# Interface mutations in a minibinder against a WbuC-family cupin

The target is a WbuC-family cupin fold metalloprotein from Atopomonas hussainii.

Target sequence: MPVQLLEPALLAELQAQAASNPRGRQHHNLHAMDEPCHRLLVVLTSDTYIAPHAHFSASKAETLLALRGRVGLTLWSADGQVQQRVLLSPEGTLGVDVPPEQFHSLIALDAQCLIFECKAGPYVPLAEHEFAHWAPREGEAGVGEFLAAECAAFAEVLDA

Starting binder: LEEQFLSLAEMAFQDPNNANTFLIQANKVLQKIKQRAIDTGSEEDKRIFEAFKMLHIRVSEKFFPI

The two are predicted to dock like this:
């Protein structure tokens, strides 16, 4: 694989793509799908809904770093109780290392955010049971209400 | 527009390492489908847009689960 520089032009392109993406976000893989070490960038917007989920089939941890903007991380129990809400930012808690089987979700608290993600490969899609059954899937009814509630909860965290 | 979208989605499954490129192009087609629904005001065109928006989300989810 050639050396890949993460230059301002790349980041600007990802921001533009995220703005029109129906998922409100844009991924950029630095790896082939079958590589043992996955590394990627994700630009998030305020329209991003990342459904609460956990990684079971690979028993894999993942590390997330907030490189730009403020990202709200919610850690959930398997039955949908909030265990912790964490504000991630370049100037505060930089990131998180999420262990296997830990349900979590992310929201953007600024108009655009940038995260770096590292996890084990090879790529495996999430199974149905890896999505939290008590939360809507992306694109389903209830996403707007769920996202609004999470934003309101993080507004309280920020005021504290 | 619909056939163009489906062809791009299929290309993503045939070449997963370039899936993001095909999905970016599929989104451009999706924006044209959206604009058609706006221009016509048709309930059928709105339903078509919503269906293809959902399809883009589900296809993207297969390659980028979060």
């Amino acid at each position: 694989m050639p050396v890949q520089l993460l230059e301002p032009a790349l980041l600007a392109e990802l921001q533009a793509q995220a703005a029109s993406n129906p998922r409100g976000r844009q991924h950029h893989n630095l790896h082939a799908m079958d590589e043992p070490c996955h590394r990627l960038l994700v630009v998030l917007t305020s329209d991003t809904y990342i459904a609460p989920h956990a990684h079971f089939s690979a028993s894999k941890a993942e590390t997330l770093l907030a490189l730009r903007g403020r990202v709200g991380l919610t850690l959930w129990s398997a039955d949908g109780q909030v265990q912790q809400r964490v504000l991630l930012s370049p100037e505060g808690t930089l990131g998180v290392d999420v262990p296997p089987e830990q349900f979590h979700s992310l929201i953007a608290l600024d108009a655009q955010c940038l995260i770096f993600e590292c996890k084990a490969g090879p790529y495996v899609p999430l199974a149905e049971h890896e999505f939290a059954h008590w939360a809507p899937r992306e694109g389903e009814a209830g996403v707007g209400e769920f996202l609004a509630a999470e934003c309101a909860a993080f507004a309280e965290v920020l005021d504290a | 527009l619909e056939e163009q979208f489906l062809s791009l989605a299929e290309m993503a499954f045939q070449d997963p390492n370039n899936a993001n490129t095909f999905l970016i192009q599929a989104n451009k087609v999706l924006q044209k489908i959206k604009q058609r629904a706006i221009d016509t005001g048709s309930e059928e065109d709105k339903r078509i847009f919503e269906a293809f928006k959902m399809l883009h989300i589900r296809v993207s989810e297969k390659f980028f689960p979060i």

None of these binders has been made or assayed, and all structures and binding effects are computed predictions.

## The end of binder helix 3 and the C-terminal tail

Variant 1 makes four binder mutations: Asn17 to Trp, Ile24 to Val, Glu61 to Leu and Pro65 to Lys. (Throughout, mutated residues are the binder's and their partners the target's.) Asn17 touches Ala32 and Met33, Ile24 meets Gln17 and Gln26, Glu61 pairs with Arg137, and Pro65 rests on Tyr123 and Leu126. The variant ranks about level with the starting design, which remains the incumbent. In a shifted pose, Leu61 gives up its salt bridge while Lys65 pairs with target Glu62 and Glu117, so gains and losses may cancel.

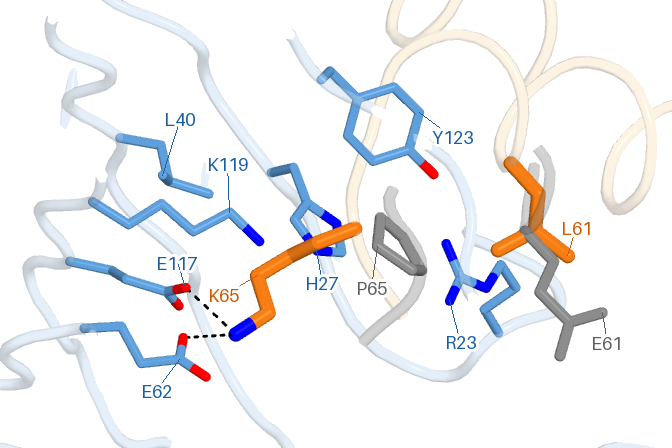
Pro65 to Lys and Glu61 to Leu near target Arg23, Glu62 and Glu117, with old side chains gray, new ones orange and target residues blue. Only one of the repeated predictions is pictured each time, with dashes for its possible hydrogen bonds; the discussion ignores those that don't recur across predictions.

Variant 2 carries Ser60 to Asn, Phe64 to Asn and Ile66 to Gln. Ser60 lies against Arg23, Phe64 against His27, and Ile66 against Ile50 and His53. The result is superior by the score and becomes the incumbent. Asn60 adds a hydrogen bond to Arg23, Asn64 keeps the contacts of Phe64, and Gln66 bonds to target Glu62 and Glu117. Amides can both donate and accept hydrogen bonds, which probably suits this polar surface.

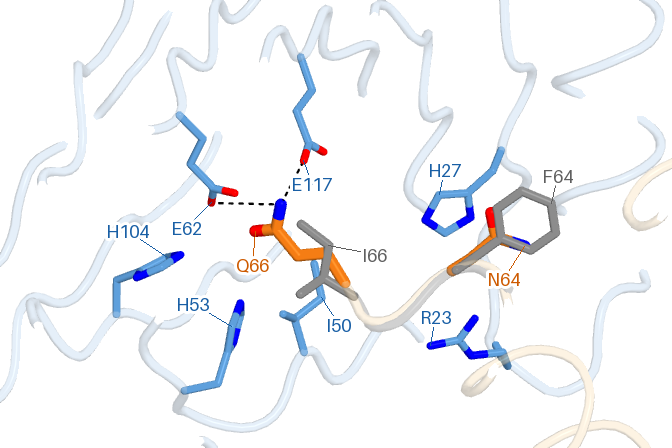
Ile66 to Gln and Phe64 to Asn beside target His27, His53, Glu62 and Glu117.

In variant 3, Ala51 to Glu alters a site with no persistent target contact, while Asn60 to Ser and Asn64 to Phe restore the original residues at Arg23 and His27. It ranks lower. Glu51 finds no partner, Ser60 bonds to Arg23 only through its backbone, and binder Ile57 leaves target Pro22 and Arg23. At least one of the asparagines therefore seems useful.

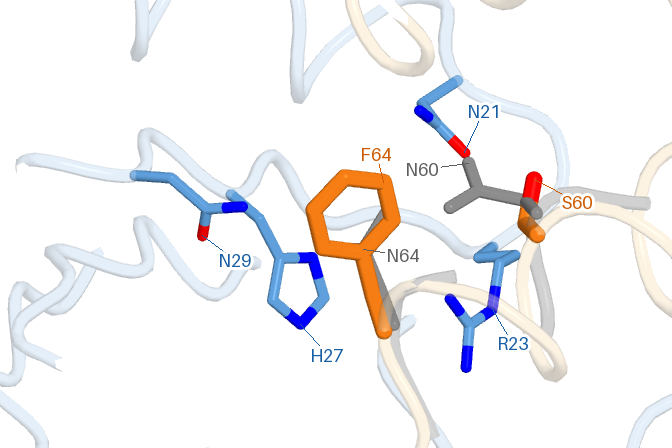
Asn64 to Phe and Asn60 to Ser near target Arg23 and His27.

Variant 4 combines Ala51 to Glu with Glu61 to Arg, Lys62 to Ile and Pro65 to Gln. Glu61 pairs with Arg137 but lies near the like-charged Glu138, Lys62 bonds to Tyr123 through its backbone, and Pro65 touches Leu126. A predicted gain follows, and all four mutations enter the incumbent. Arg61 forms a salt bridge and a hydrogen bond with Glu138, although it sits near the positive Arg23. Gln65 lies across Pro125, Leu126 and Phe131 and bonds to the Leu126 backbone. These two are the likeliest contributors, since Ile62 only preserves the backbone bond and Glu51 again has no partner.

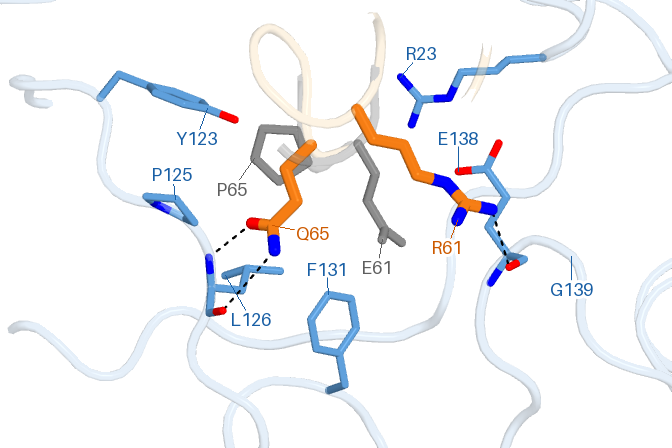
Pro65 to Gln and Glu61 to Arg with target Pro125, Leu126, Phe131 and Glu138.

Variant 5 introduces Asn27 to Asp, Ile57 to Met, Arg61 to Ser and Gln66 to Ser. Asn27 bonds to Ser20, Ile57 covers Pro22 and Arg23, Arg61 holds Glu138, and Gln66 now bonds to His53 and the backbone of target Ala51. It is inferior by the score. Asp27 and Met57 keep their partners, so the short serines are the likelier cause: Ser61 loses Glu138, and Ser66 trades the His53 site for a bond to Glu117.

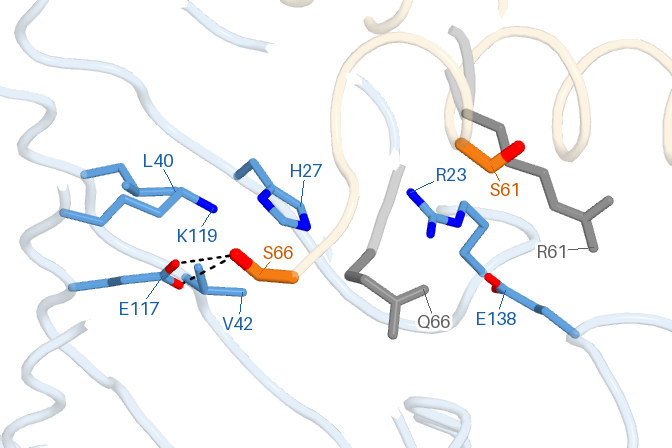
Gln66 to Ser and Arg61 to Ser near target Arg23, Glu117 and Glu138.

## Binder helices 2 and 3 and the target segment from Ser20 to Asn29

Variant 6 changes Asn27 to Ser, Lys53 to Val and Asn60 to Gln, at residues facing Ser20, Pro22 and Arg23, respectively. The predicted loss is large. Gln60 still bonds to Arg23, but Ser27 switches to Asn21, and Val53 no longer reaches the target. Binder His56 and Ile57 also leave Pro22, suggesting that the cover over this nonpolar ring matters.

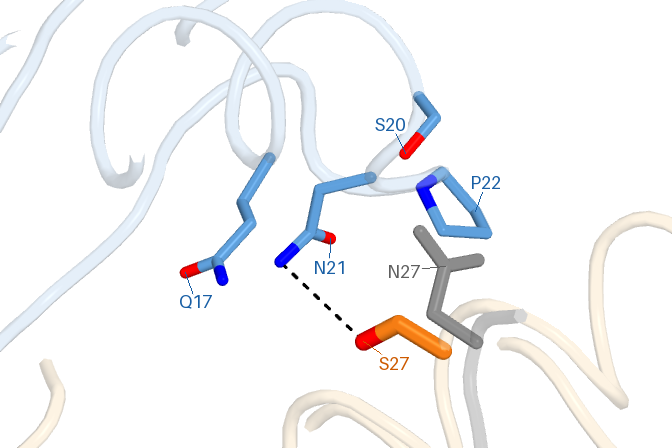
Asn27 to Ser beside target Ser20, Asn21 and Pro22.

Variant 7 brings Asn20 to Tyr, Asn64 to Thr and Gln65 to Trp. Both asparagines touch His27, and Gln65 spans the patch around Leu126. It ranks far lower. Tyr20 moves to Asn29, and Trp65 settles among His38, Leu40, His55 and Lys119. Thr64 bonds to Arg23, but binder Asn60 stops doing so. The bulky indole may redirect the tail at the expense of its earlier contacts.

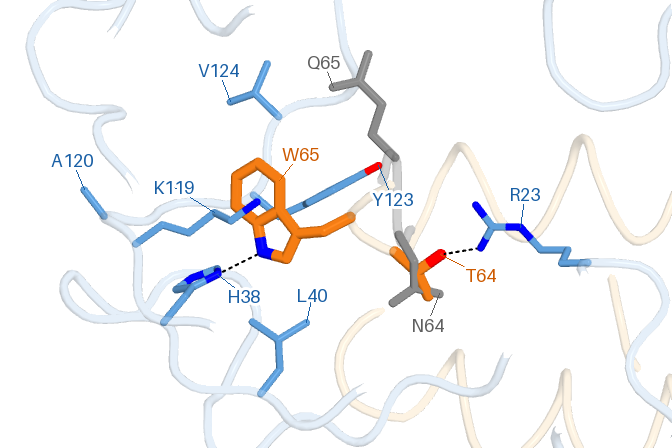
Gln65 to Trp and Asn64 to Thr near target Arg23, His38 and Lys119, with the old binder overlaid on the new pose.

Asn20 to Glu, Asn27 to Leu and Phe63 to Leu make up variant 8. The asparagines meet His27 and Ser20, while Phe63 only grazes Met33 and Tyr123. It is far inferior by the score, and its placement on the target is uncertain. Leucine cannot reproduce the side-chain hydrogen bond of Asn27, which is one possible cause.

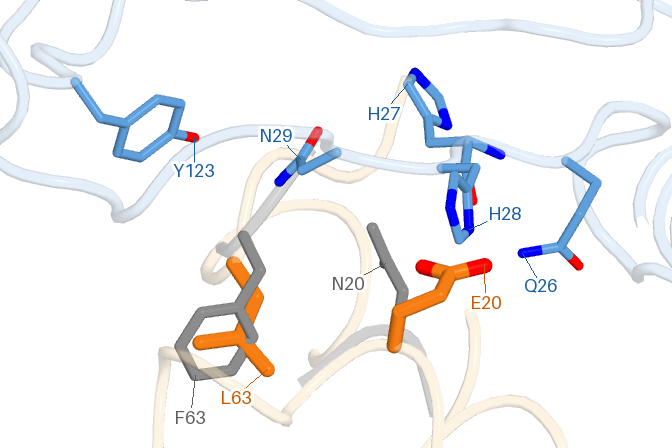
Asn20 to Glu and Phe63 to Leu near target His27 and Tyr123, with the variant overlaid on the earlier pose.

Variant 9 restores three starting residues through Asn60 to Ser, Arg61 to Glu and Gln66 to Ile, at the contacts with Arg23, Glu138 and His53. A large predicted loss results. Glu61 regains Arg137 but again faces the negative Glu138. Ser60 bonds to Arg23 only by its backbone, and Ile66 touches His53 without bonding to it. Together, the three displaced polar side chains appear important.

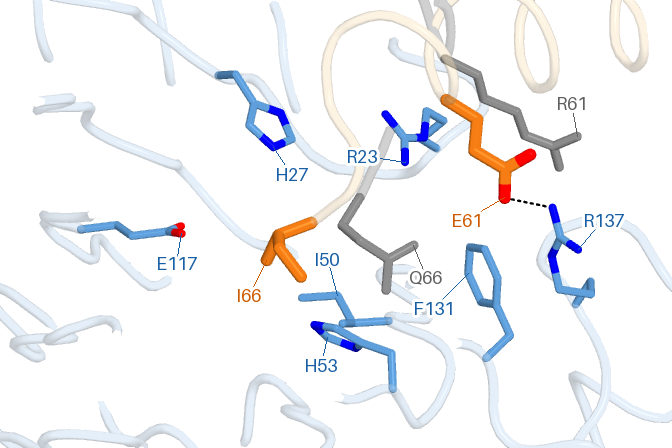
Gln66 to Ile and Arg61 to Glu with target Ile50, His53 and Arg137.

Variant 10 has Asn20 to Gln, Leu30 to Gly, Ile57 to Val and Phe63 to Ile. Asn20 touches His27, Leu30 and Ile57 flank Pro22, and Phe63 is peripheral. The design ranks much lower and yields no reliable complex. Smaller residues at 30 and 57 could uncover Pro22, and glycine may destabilize helix 2.

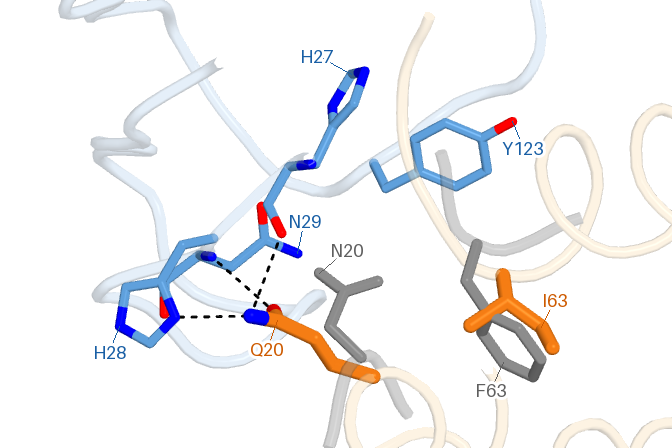
Asn20 to Gln and Phe63 to Ile near target His27 and Tyr123.

In variant 11, Asn20 to Lys, Arg61 to His and Ile62 to Val alter the residues meeting His27, Glu138 and Tyr123. The predicted loss is again large, with the binding mode unresolved. Histidine is shorter than arginine and mostly neutral, so it would probably pair poorly with Glu138.

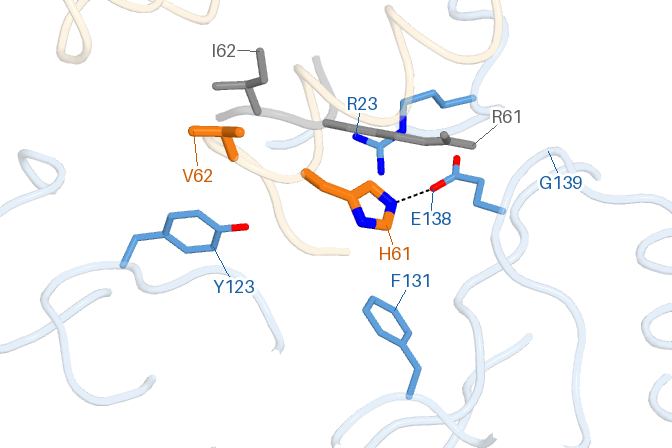
Arg61 to His and Ile62 to Val near target Tyr123 and Glu138.

Variant 12 applies Leu30 to Tyr, Lys53 to Trp and Ile57 to Glu, all at residues surrounding Pro22. It falls far below the incumbent by the score and cannot be placed with confidence. Two aromatic rings may crowd the proline, while glutamate puts charge into a largely nonpolar contact.

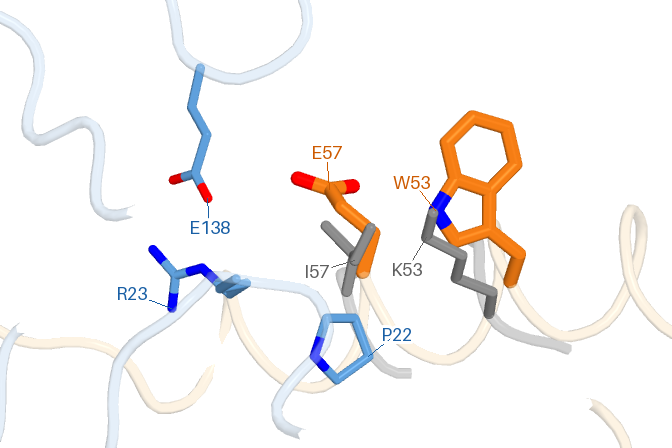
Ile57 to Glu and Lys53 to Trp around target Pro22 and Arg23, with the variant overlaid on the earlier pose.

## The binder tail and its flanking contacts

Variant 13 contains Lys53 to Arg, Ile62 to Tyr, Phe63 to Pro and Gln66 to Leu. Lys53 rests on Pro22, Ile62 and Phe63 adjoin Tyr123, and Gln66 bonds to His53 and target Ala51. It ranks far lower. The first three positions keep their contacts, but Leu66 cannot make the glutamine's side-chain bonds, and binder Asn60 loses its bond to Arg23. Proline may also distort the end of helix 3.

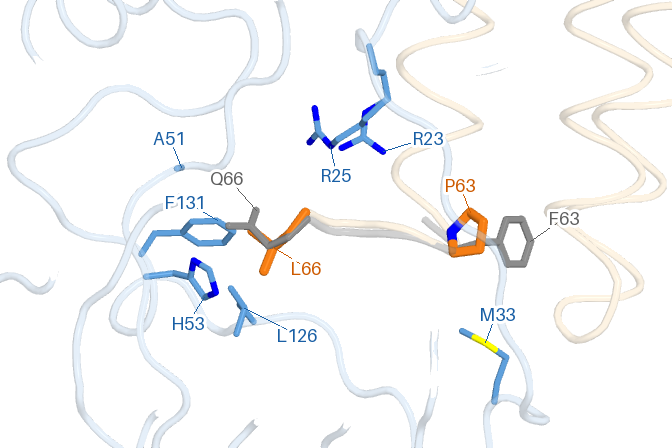
Gln66 to Leu and Phe63 to Pro near target Met33, His53 and Leu126.

Variant 14 joins Asn20 to Gln and Asn64 to Glu, both at His27, with Arg61 to Glu at Glu138 and Gln65 to Asn at Leu126. The design is much inferior by the score. Glu64 forms salt bridges with Arg23 and Arg25, and Gln20 gains bonds to the target backbone. These apparently fail to compensate as Glu61 meets the like charge of Glu138 and the shorter Asn65 leaves Leu126 for His38.

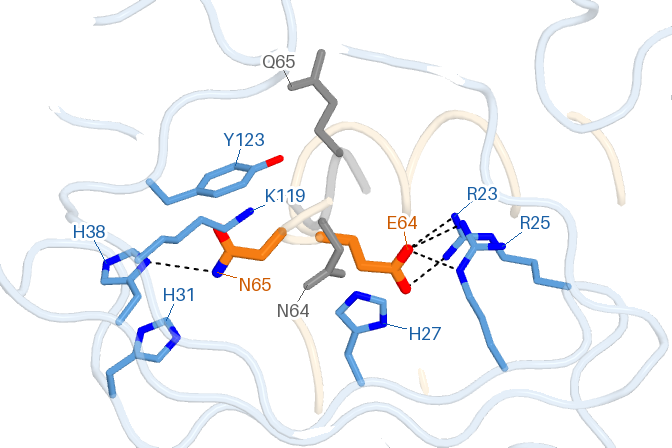
Gln65 to Asn and Asn64 to Glu near target Arg23, Arg25 and His38, with the old binder overlaid on the new pose.

Variant 15 comprises Asn20 to Arg, Gln31 to Thr and Gln66 to Phe, whose original residues contact His27, Ser20 and His53. It incurs a large predicted loss and has no dependable bound arrangement. Threonine may be too short to reach the Ser20 backbone, and phenylalanine lacks the amide that bonds to His53.

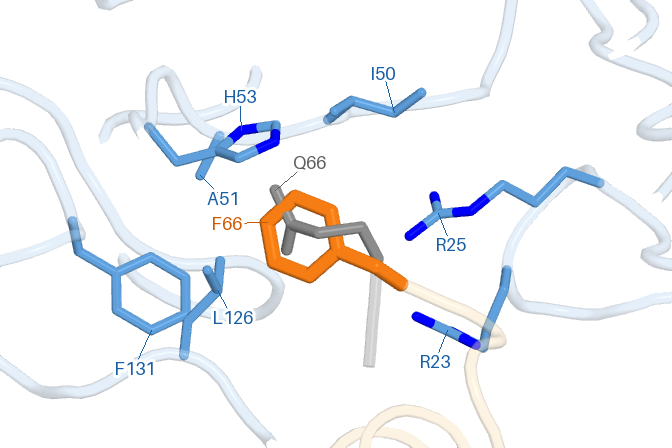
Gln66 to Phe among target Ile50, Ala51, His53 and Leu126.

Variant 16 makes Gln31 to Met at Ser20, Ile57 to Val at Pro22 and Arg23, and Asn64 to Asp at Arg23 and His27. It ranks much lower, and how it would sit on the target is unclear. Methionine gives up a hydrogen-bonding amide, but the cause cannot be assigned without trustworthy contacts.

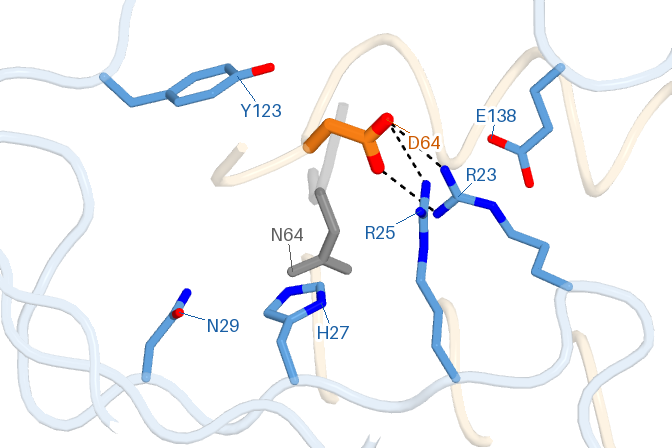
Asn64 to Asp beside target Arg23, Arg25 and His27.

In variant 17, Asn27 to Ser, Lys53 to Met and Gln65 to Val replace the residues contacting Ser20, Pro22 and Leu126. The predicted loss is large, and the pose shifts. Met53 stays on Pro22, but Ser27 makes only glancing contact and Val65 lies against Lys119 and Tyr123, away from Leu126. Losing both amide anchors plausibly lets the binder slide.

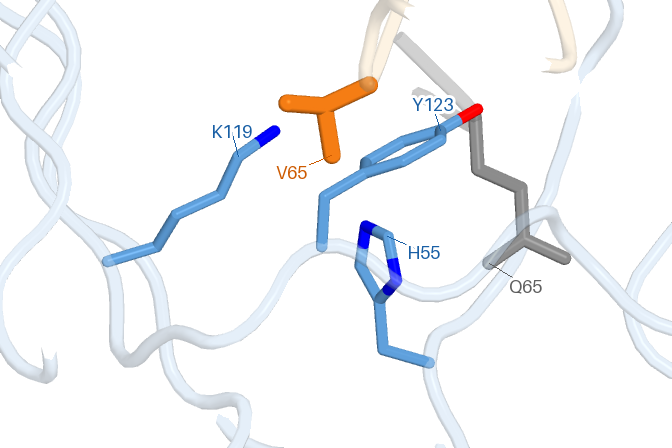
Gln65 to Val near target His55, Lys119 and Tyr123, with the old binder overlaid on the new pose.

Variant 18 carries Asn17 to Ser, Asn20 to Ser, Arg61 to Gln and Phe63 to Leu. The asparagines touch Ala32, Met33 and His27, Arg61 pairs with Glu138, and Phe63 brushes Tyr123. It is far inferior by the score, with no well-defined docking. Neutral glutamine cannot form the salt bridge, and the serines may fall short of their partners.

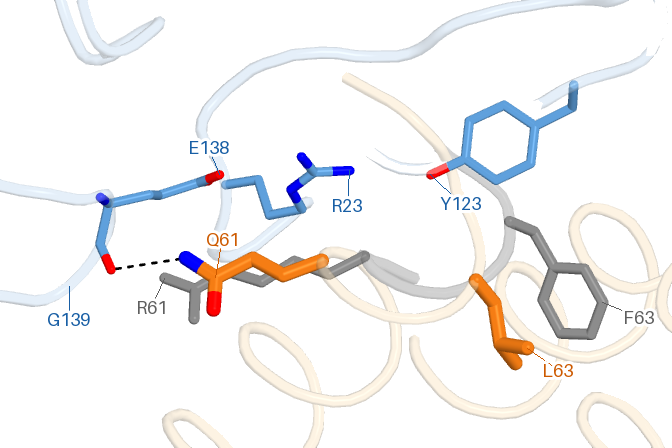
Arg61 to Gln and Phe63 to Leu near target Arg23, Tyr123 and Glu138.

Variant 19 introduces Arg61 to Ala, Phe63 to Ser and Asn64 to His, at residues adjoining Glu138, Tyr123 and His27, respectively. It ranks far lower. Ala61 makes only a backbone bond to Tyr123, Ser63 remains peripheral, and His64 leaves Arg23 and His27 for Met33. The tail probably loses support on both sides.

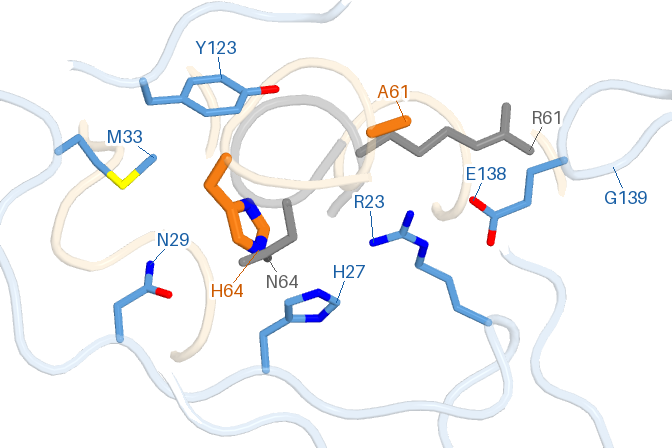
Asn64 to His and Arg61 to Ala near target Arg23, His27, Met33 and Glu138.

## The interface as a whole

The best design is variant 4, which also retains the mutations of variant 2. It ranks far above the starting binder, and its interface is predicted with confidence.

Final binder: LEEQFLSLAEMAFQDPNNANTFLIQANKVLQKIKQRAIDTGSEEDKRIFEEFKMLHIRVNRIFNQQ

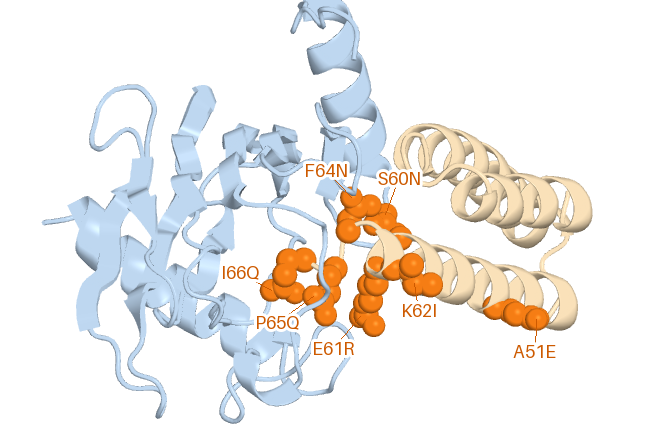
The final complex, with the target pale blue, the binder pale orange and side chains that differ from the start as orange spheres.

The predictions favor a polar binder C-terminus, although mutations were always combined and individual roles remain inferred. Position 61 suits a long, positive side chain that reaches target Glu138. Amides are preferred around it: Asn60 at target Arg23, Asn64 at His27, Gln65 along Pro125, Leu126 and Phe131, and Gln66 at His53.

On the helices, the predictions favor binder Leu30, Lys53, His56 and Ile57 enclosing target Pro22, with Asn27 and Gln31 bonding to target Ser20. Binder Asn20 and Phe63 are best retained, since every variant replacing either shows a large predicted loss, though their modest contacts do not explain why. The changes to avoid are acidic or short residues at binder position 61, nonpolar residues at 66, substitutions at 65 that abandon target Leu126, and very small or bulky residues around target Pro22.